The target is the bacterial endoribonuclease YbeY: MSLFINVSGYKLVENKNITLILDSYLPNNLSTNKVSFDIVFVSKAKIQEMNKKYLNKDSATDVLSFALDQDFQTSSNLDQTINLGDVFICREMAKAKEHEINFLIVHGFLHLIGLDHSSLRQSQKWDKIEKKILTDLVIN

The starting binder is a nanobody: EVQLVESGGGLVQAGGSLRLFCAASGFTFSGSEMAWLRQAPGKRREWVALISPVDRLYYADSVKDRFTISRDNAKNTVSLQMNSLKPEDTAIYFCARRPRGRKSLWGQGTQVTVSS

Co-folded model of the target and the binder:
Amino acid sequence: MSLFINVSGYKLVENKNITLILDSYLPNNLSTNKVSFDIVFVSKAKIQEMNKKYLNKDSATDVLSFALDQDFQTSSNLDQTINLGDVFICREMAKAKEHEINFLIVHGFLHLIGLDHSSLRQSQKWDKIEKKILTDLVIN
Amino acid sequence: EVQLVESGGGLVQAGGSLRLFCAASGFTFSGSEMAWLRQAPGKRREWVALISPVDRLYYADSVKDRFTISRDNAKNTVSLQMNSLKPEDTAIYFCARRPRGRKSLWGQGTQVTVSS
């Protein structure tokens, strides 16, 4: 099934390889659906506002991710597009932290599909998958 | 105690508009993911629209560009503006919230009937 990535807030030159590669990492329970998520480029001021408002952190960051609960969306037998949620990226902060945009997209995607790295076990699983995706992006 | 109360349903002619309201209480409304679902007679309940914790808006393909979900955090309400209504939109509409790791919470619903 196909993944679609919606981009707004900046005219990103589409990397067709990243969409194809991330599509192959969708969870099996979504493999028969059309699946999408949004990448929204925002200013430093905006992402700092969001970090404070939603995460109670008074600082700017380069990426924030907000996953949607998929249970509401998968309760139907209709051919529905499943929305994973949003990845907000601040280009100014990414440059300051020397993070590639593709790295931030992959990082955000892993959160949207339900992975976490808050425990040692979760971090080991996260690191393995993340490294594999980033390697695939370089090769392809 | 969590309560969700839907209102604003009724009878409307095809092509018409209706606005539904959901009054919420008993939980931290700001930053909650909220949804509208609907169930037509003899059909499974289907998802209609979502508003994310950060106020991003999502719609089922069947209602995209016709329906608009919104929230008012000051009034603890979620609304669904329904335009260009079709007979196929006839259903009981439910406001819903899913606490993480728990069963979804629903109101009693409000009937929308679209006549041809």
């Amino acid at each position: 099934m196909s993944l679609f990535i919606n981009v707004s807030g900046y005219k990103l030159v589409e990397n067709k390889n990243i969409t194809l590669i991330l599509d192959s990492y969708l969870p099996n329970n979504l493999s028969t659906n059309k699946v999408s998520f949004d990448i929204v480029f925002v200013s430093k001021a905006k992402i700092q506002e969001m970090n404070k408002k939603y995460l109670n952190k008074d600082s700017a960051t380069d990426v924030l991710s907000f996953a949607l609960d998929q249970d509401f969306q998968t309760s139907s037998n209709l051919d529905q597009t499943i929305n994973l949620g949003d990845v907000f990226i601040c280009r100014e902060m990414a440059k300051a932290k020397e993070h590639e945009i593709n790295f931030l997209i992959v990082h955000g995607f892993l959160h949207l599909i339900g992975l976490d790295h808050s425990s040692l076990r979760q971090s080991q699983k996260w690191d393995k998958i993340e490294k594999k995706i980033l390697t695939d992006l370089v090769i392809n | 105690e969590v309560q969700l109360v839907e209102s604003g349903g009724g009878l409307v002619q095809a092509g018409g508009s209706l606005r539904l309201f959901c009054a919420a209480s008993g939980f931290t409304f700001s930053g909650s993911e909220m949804a509208w679902l609907r169930q037509a007679p003899g059909k499974r309940r289907e998802w209609v629209a979502l508003i994310s914790p950060v106020d991003r808006l999502y719609y089922a393909d069947s209602v995209k560009d016709r329906f608009t979900i919104s929230r008012d955090n000051a009034k603890n309400t979620v609304s669904l503006q329904m335009n260009s209504l079709k007979p196929e939109d006839t259903a009981i509409y439910f406001c819903a919230r899913r606490p993480r790791g728990r069963k979804s919470l629903w109101g009693q619903g409000t009937q929308v009937t679209v006549s041809s």

The site combines a helical stretch carrying the target's Asp71, Phe72 and Gln73, strands bearing Asp38, Phe66, Asp86 and Phe88, and loop residues including Leu68, Asp69 and Asn83. Numbering runs sequentially along each chain, without an antibody scheme. All structures and effects on binding here are computational judgments of a predicted interface, not measurements. Each variant is compared with the working design, the best one so far.

## L50Y and V54I

What happens when two CDR2 side chains grow? The binder's Leu50 rests against the target's Phe72 and Gln73, and its Val54 against Tyr54, Phe66 and Phe88.

The pair is predicted to be harmful and is dropped. No reliable binding pose emerges, so crowding at either position is only a guess.

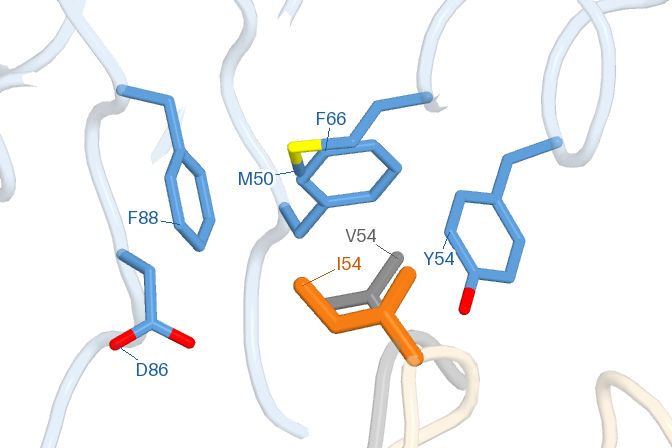
V54I near target Tyr54, Phe66 and Phe88, with the old side chain gray, the new one orange and target residues blue. Dashes in these pictures mark polar contacts in a single prediction; the description keeps to bonds found in a majority of the models.

## V54F and R98K

How does an aromatic ring at 54 fare alongside a lysine in CDR3? The binder's Val54 meets three target rings, while its Arg98 lies against Phe72 and forms salt bridges with Asp69 and Asp71.

These edits are predicted to be harmless, but bring no gain and are not kept. Phe54 adds the target's Met50 to its partners, and the binder's Ser52 and Pro53 reach Phe66. Lys98 makes neither salt bridge, so gains and losses may cancel.

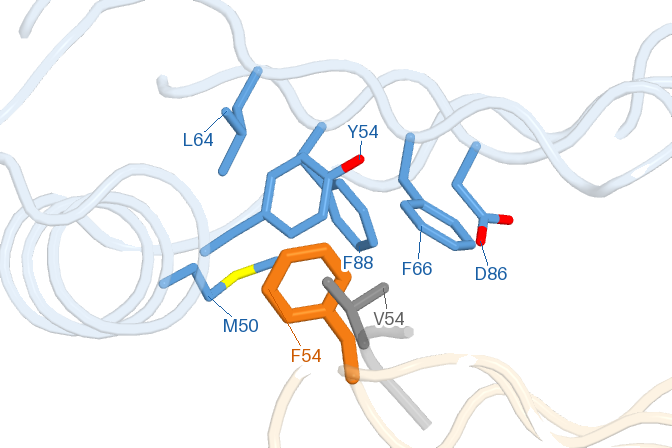
V54F beside target Met50, Tyr54, Phe66 and Phe88.

## E33G and Y58E

What if an acid is removed from CDR1 and another placed in CDR2? The binder's Glu33 touches the target's Leu68 and hydrogen-bonds to the Asp69 backbone. Its Tyr58 contacts Leu68 and Asn83 and hydrogen-bonds to Asp86.

The predicted effect is harmless, and the working design stays. Gly33 has no lasting contact, and Glu58 hydrogen-bonds to Asn83. The pose shifts, bringing the binder's Ser52 and Arg56 onto Leu68 and Pro53 onto Phe66, which may compensate.

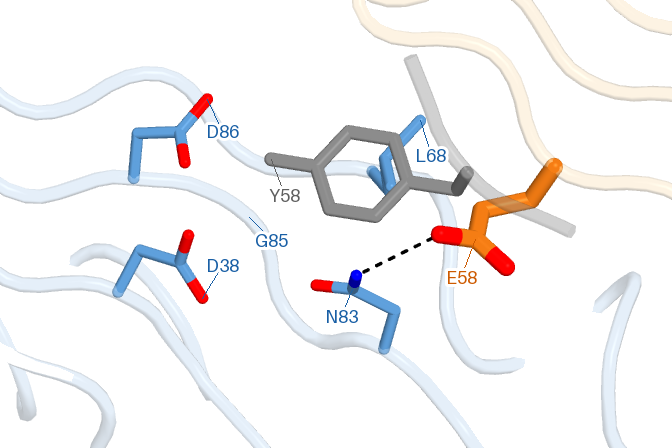
Y58E among target Asp38, Leu68, Asn83 and Asp86.

## P53I and R98K

How does R98K do with a different partner edit? The binder's Pro53, in CDR2, only grazes the target's Tyr54, while Arg98 engages Asp69, Asp71 and Phe72.

This combination is predicted to be helpful, and both edits enter the working design. Ile53 settles against the target's Phe66, and Lys98 here keeps both salt bridges. Added hydrophobic contact with charge pairing intact is a plausible explanation, though neither edit is tested alone.

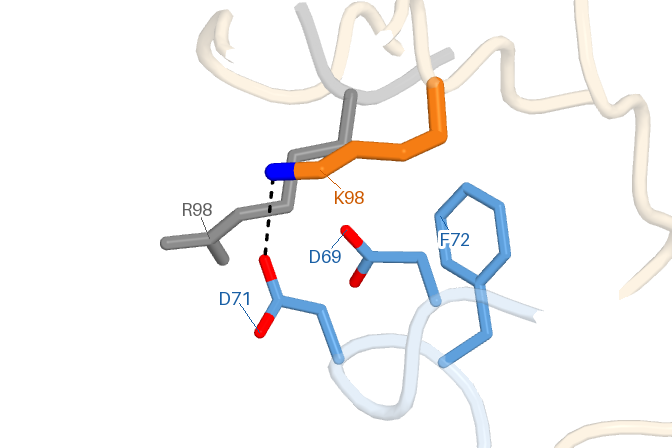
R98K beside target Asp69, Asp71 and Phe72.

## L50M

Does a longer, more flexible side chain matter where the binder's Leu50 meets the target's Phe72 and Gln73?

The swap is predicted to be harmless and is not adopted. Met50 keeps both partners and adds Leu68, but the binder's Glu33 now lies near the like-charged Asp69, perhaps offsetting that contact.

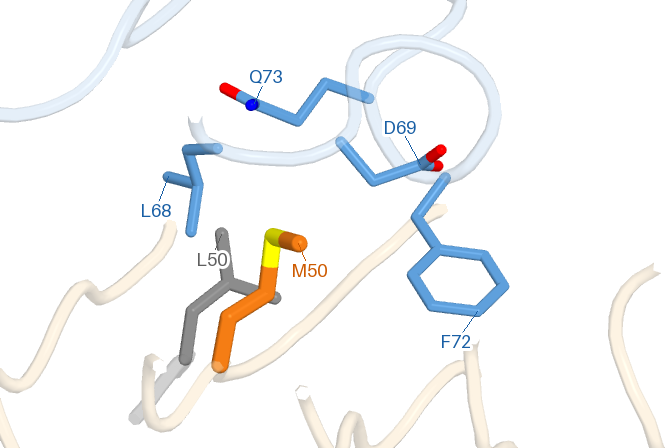
L50M with target Leu68, Asp69, Phe72 and Gln73.

## E33K and L50G

What follows from reversing one charge and removing a nearby side chain? The binder's Glu33 now touches the target's Leu68 and Phe72 and bonds to the Asp69 backbone. Leu50 covers Phe72 and Gln73.

Predicted to be harmful, the variant is discarded. Lys33 bonds to the target's Ala67 backbone instead, and Gly50 makes no stable contact. New framework contacts with the target's Ser76 and Gln80 apparently cannot replace the lost packing around Phe72.

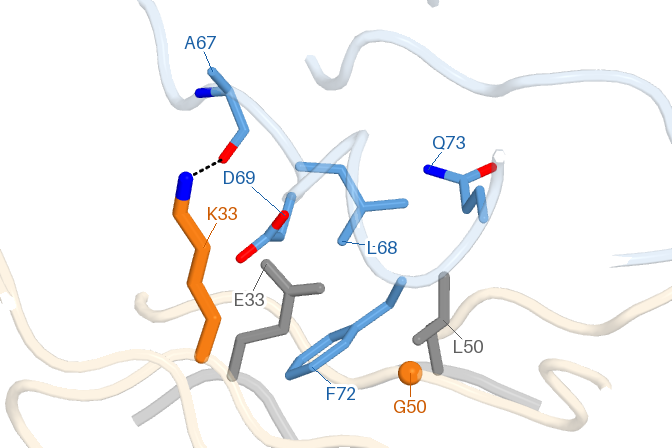
E33K and L50G near target Ala67, Leu68, Asp69, Phe72 and Gln73.

## S52H and Y58F

What if CDR2 gains a ring at 52 and loses a hydroxyl at 58? The binder's Ser52 just brushes the target's Leu68 and Asp86, and Tyr58 hydrogen-bonds to that same aspartate.

Together the edits are predicted to be very harmful, and neither is kept. There is no credible pose to inspect. Phenylalanine cannot make tyrosine's hydrogen bond and histidine may not fit, but their effects cannot be separated.

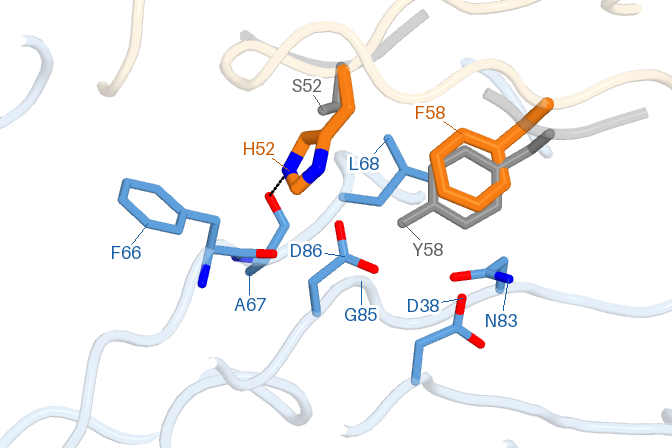
Y58F and S52H near target Leu68, Asn83 and Asp86.

## S52W and K98L

How do two hydrophobic replacements fare? The binder's Ser52 sits lightly against the target's Leu68 and Asp86, while Lys98 touches Phe72 and pairs with Asp69 and Asp71.

This variant is predicted to be severely harmful and is rejected, again without a dependable pose. Leucine cannot form salt bridges, and a second large residue at 52 suggests limited room there, although neither cause is isolated.

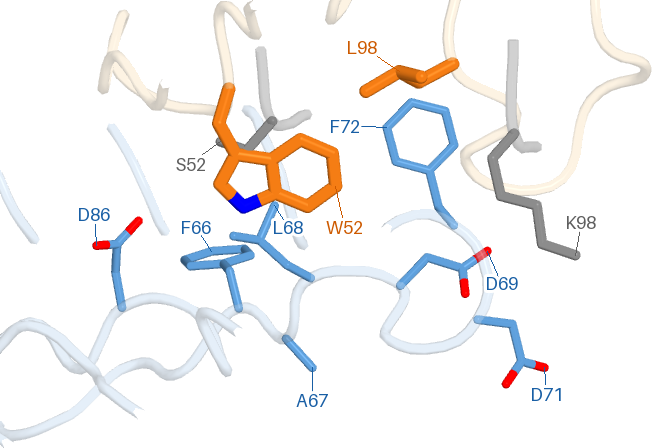
K98L and S52W near target Leu68, Asp69, Asp71 and Asp86.

## E33D and Y58L

What does shortening two contact residues do? The binder's Glu33 bonds to the target's Asp69 backbone and touches Leu68 and Phe72. Tyr58 reaches Leu68, Asn83 and Asp86.

The prediction is harmful, so the working design stands. Asp33 barely reaches the target, and Leu58 keeps its packing but has no bond to Asp86. The binder's Leu50 also leaves Gln73, and Arg56 leaves Phe88. These losses probably outweigh new contacts from its Trp47 and Ile53.

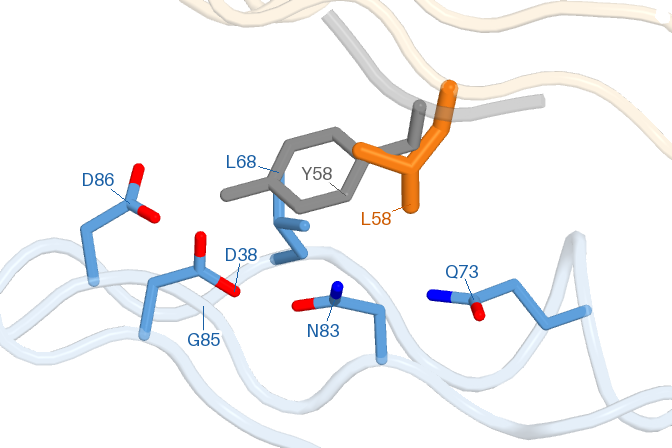
Y58L among target Leu68, Gln73, Asn83 and Asp86.

## Y58N

How does a small amide compare with the binder's Tyr58, which lies against the target's Leu68 and Asn83 and bonds to Asp86?

This single edit is predicted to be harmful and is left behind. Asn58 only hydrogen-bonds to Asn83, and the binder's Leu50 loses Gln73, despite added framework contacts. Asparagine seems too short to do tyrosine's job. Glu58 lost the same partners, but came with a second edit and a shifted pose.

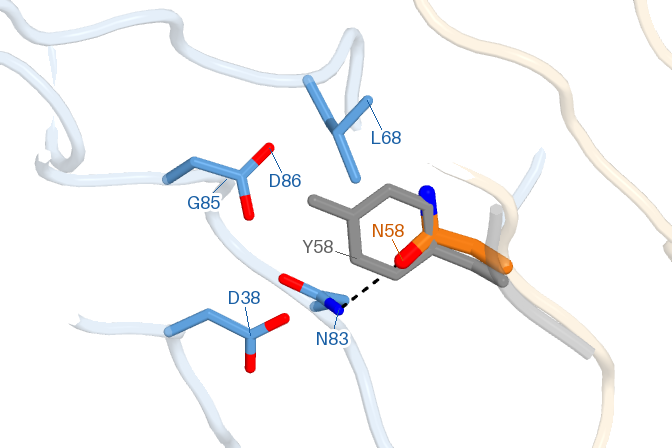
Y58N near target Leu68, Asn83 and Asp86.

## M34S and Y58R

What about a positive charge at 58, together with a smaller CDR1 residue? The binder's Met34 has no persistent target contact, while Tyr58 still engages Leu68, Asn83 and Asp86.

The pair is predicted to be helpful, and both edits are carried forward. Arg58 retains Leu68 and Asn83, forms salt bridges with Asp38 and Asp86, and bonds to the Gly85 backbone. The binder's Trp47 trades Phe72 for Gln80. Arginine's reach and charge appear to suit this acidic patch, but Ser34, though still out of contact, could contribute indirectly.

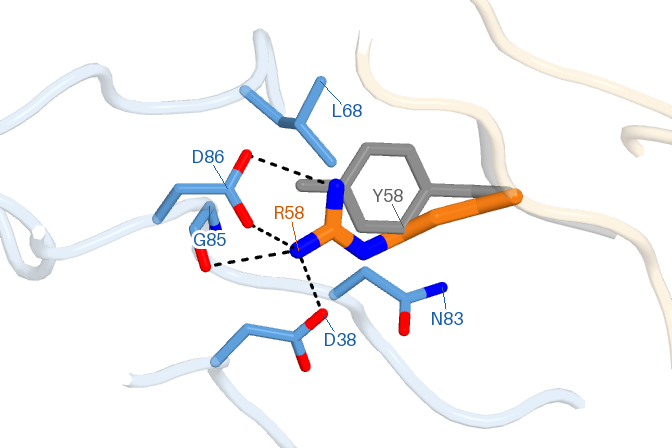
Y58R with target Asp38, Leu68, Asn83, Gly85 and Asp86.

## S104T

What does an extra methyl group do to the binder's Ser104, a CDR3 residue touching the target's Phe72?

It is predicted to be harmless, and serine stays. Thr104 keeps Phe72 and adds a hydrogen bond to Asp71, while the binder's Leu37 loses Phe72, possibly an even trade.

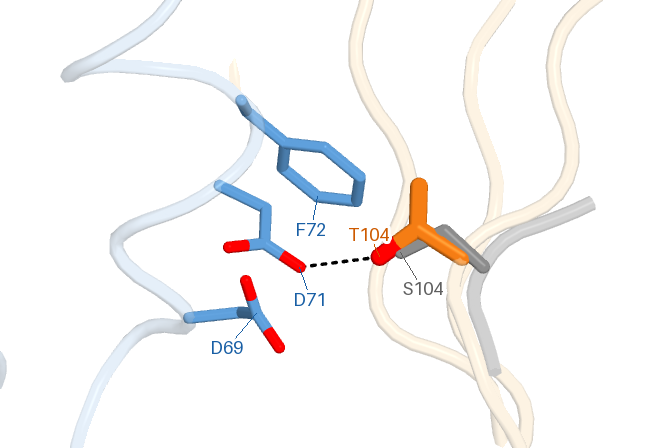
S104T beside target Asp71 and Phe72.

## L50E

How does an acid behave in place of the binder's Leu50, against the target's Phe72 and Gln73?

Here the edit is predicted to be harmful, and leucine is retained. Glu50 hydrogen-bonds to Gln73 but gives up the packing, and the binder's Trp47 regains Phe72 while losing its bond to Gln80. A charge is probably a poor substitute for nonpolar contact here.

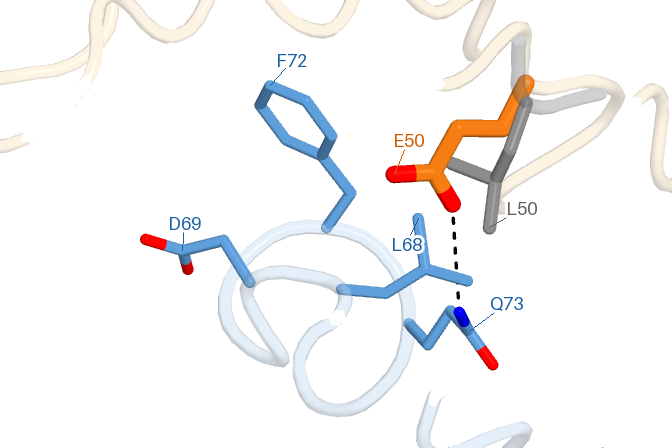
L50E near target Leu68, Phe72 and Gln73.

## E33D

What does E33D do alone, with Arg58 in place? The binder's Glu33 touches the target's Leu68, Asp69 and Phe72 and bonds to the Asp69 backbone.

The shorter acid is predicted to be helpful and joins the working design. Asp33 keeps everything except the Phe72 contact, so the contacts do not explain the gain. Its earlier result alongside Y58L shows how an outcome can depend on accompanying residues.

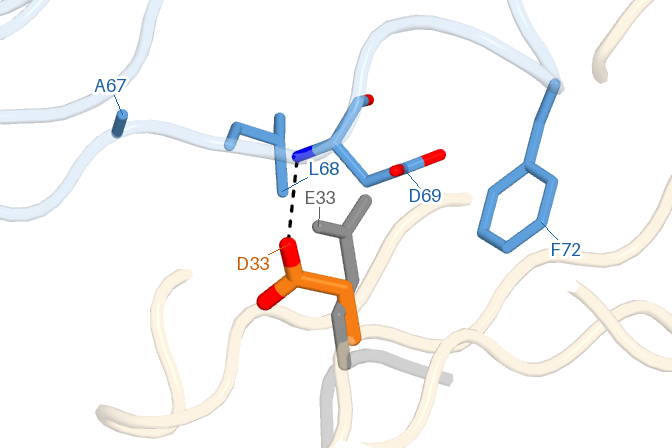
E33D beside target Leu68, Asp69 and Phe72.

## V54F and R56N

How does V54F fare with a neutral residue at 56? The binder's Val54 meets the target's Tyr54, Phe66 and Phe88. Arg56, also in CDR2, touches Phe88 and forms salt bridges with Asp38 and Asp86.

The edits are predicted to be strongly harmful, yield no trustworthy pose and are dropped. Since Phe54 was tolerated earlier, losing Arg56 is the likelier cause, though the surrounding residues have also changed.

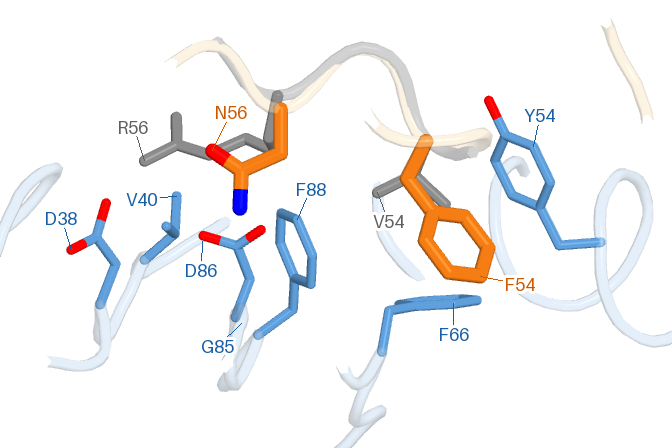
V54F and R56N overlaid on the working design's pose, near target Asp38, Phe66, Asp86 and Phe88.

## What the target wants

The best design carries E33D, M34S, P53I, Y58R and R98K: EVQLVESGGGLVQAGGSLRLFCAASGFTFSGSDSAWLRQAPGKRREWVALISIVDRLRYADSVKDRFTISRDNAKNTVSLQMNSLKPEDTAIYFCARKPRGRKSLWGQGTQVTVSS

It is predicted to be far better than the start, with moderate confidence in its interface.

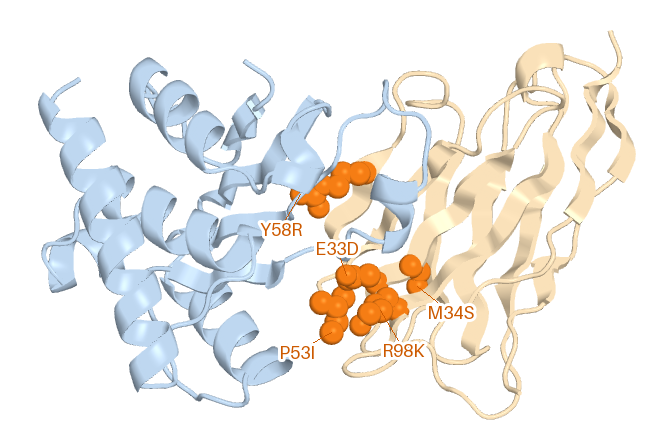
The whole final complex, target pale blue and binder pale orange, with changed side chains as orange spheres.

The predictions favor long, positive side chains at binder positions 56 and 58, facing the target's Asp38 and Asp86. They favor hydrophobic residues at 53 and 54, near the aromatic patch around Phe66, and leucine or methionine at 50, by Gln73. With Arg58 present, aspartate is preferred at 33, bonding to the Asp69 backbone. Lysine suits 98, against Asp69 and Phe72, although its salt bridges are absent from the final model. The binder's Ala35 and Ala96 also meet Phe72, while framework Arg45 and Trp47 hold the loop from Asn77 to Thr81.

The predictions argue against glutamate at 50 and asparagine at 58. On the weaker evidence of paired edits, they also discourage bulky residues at 52, glycine or tyrosine at 50, and removing the positive charge at 56 or 98.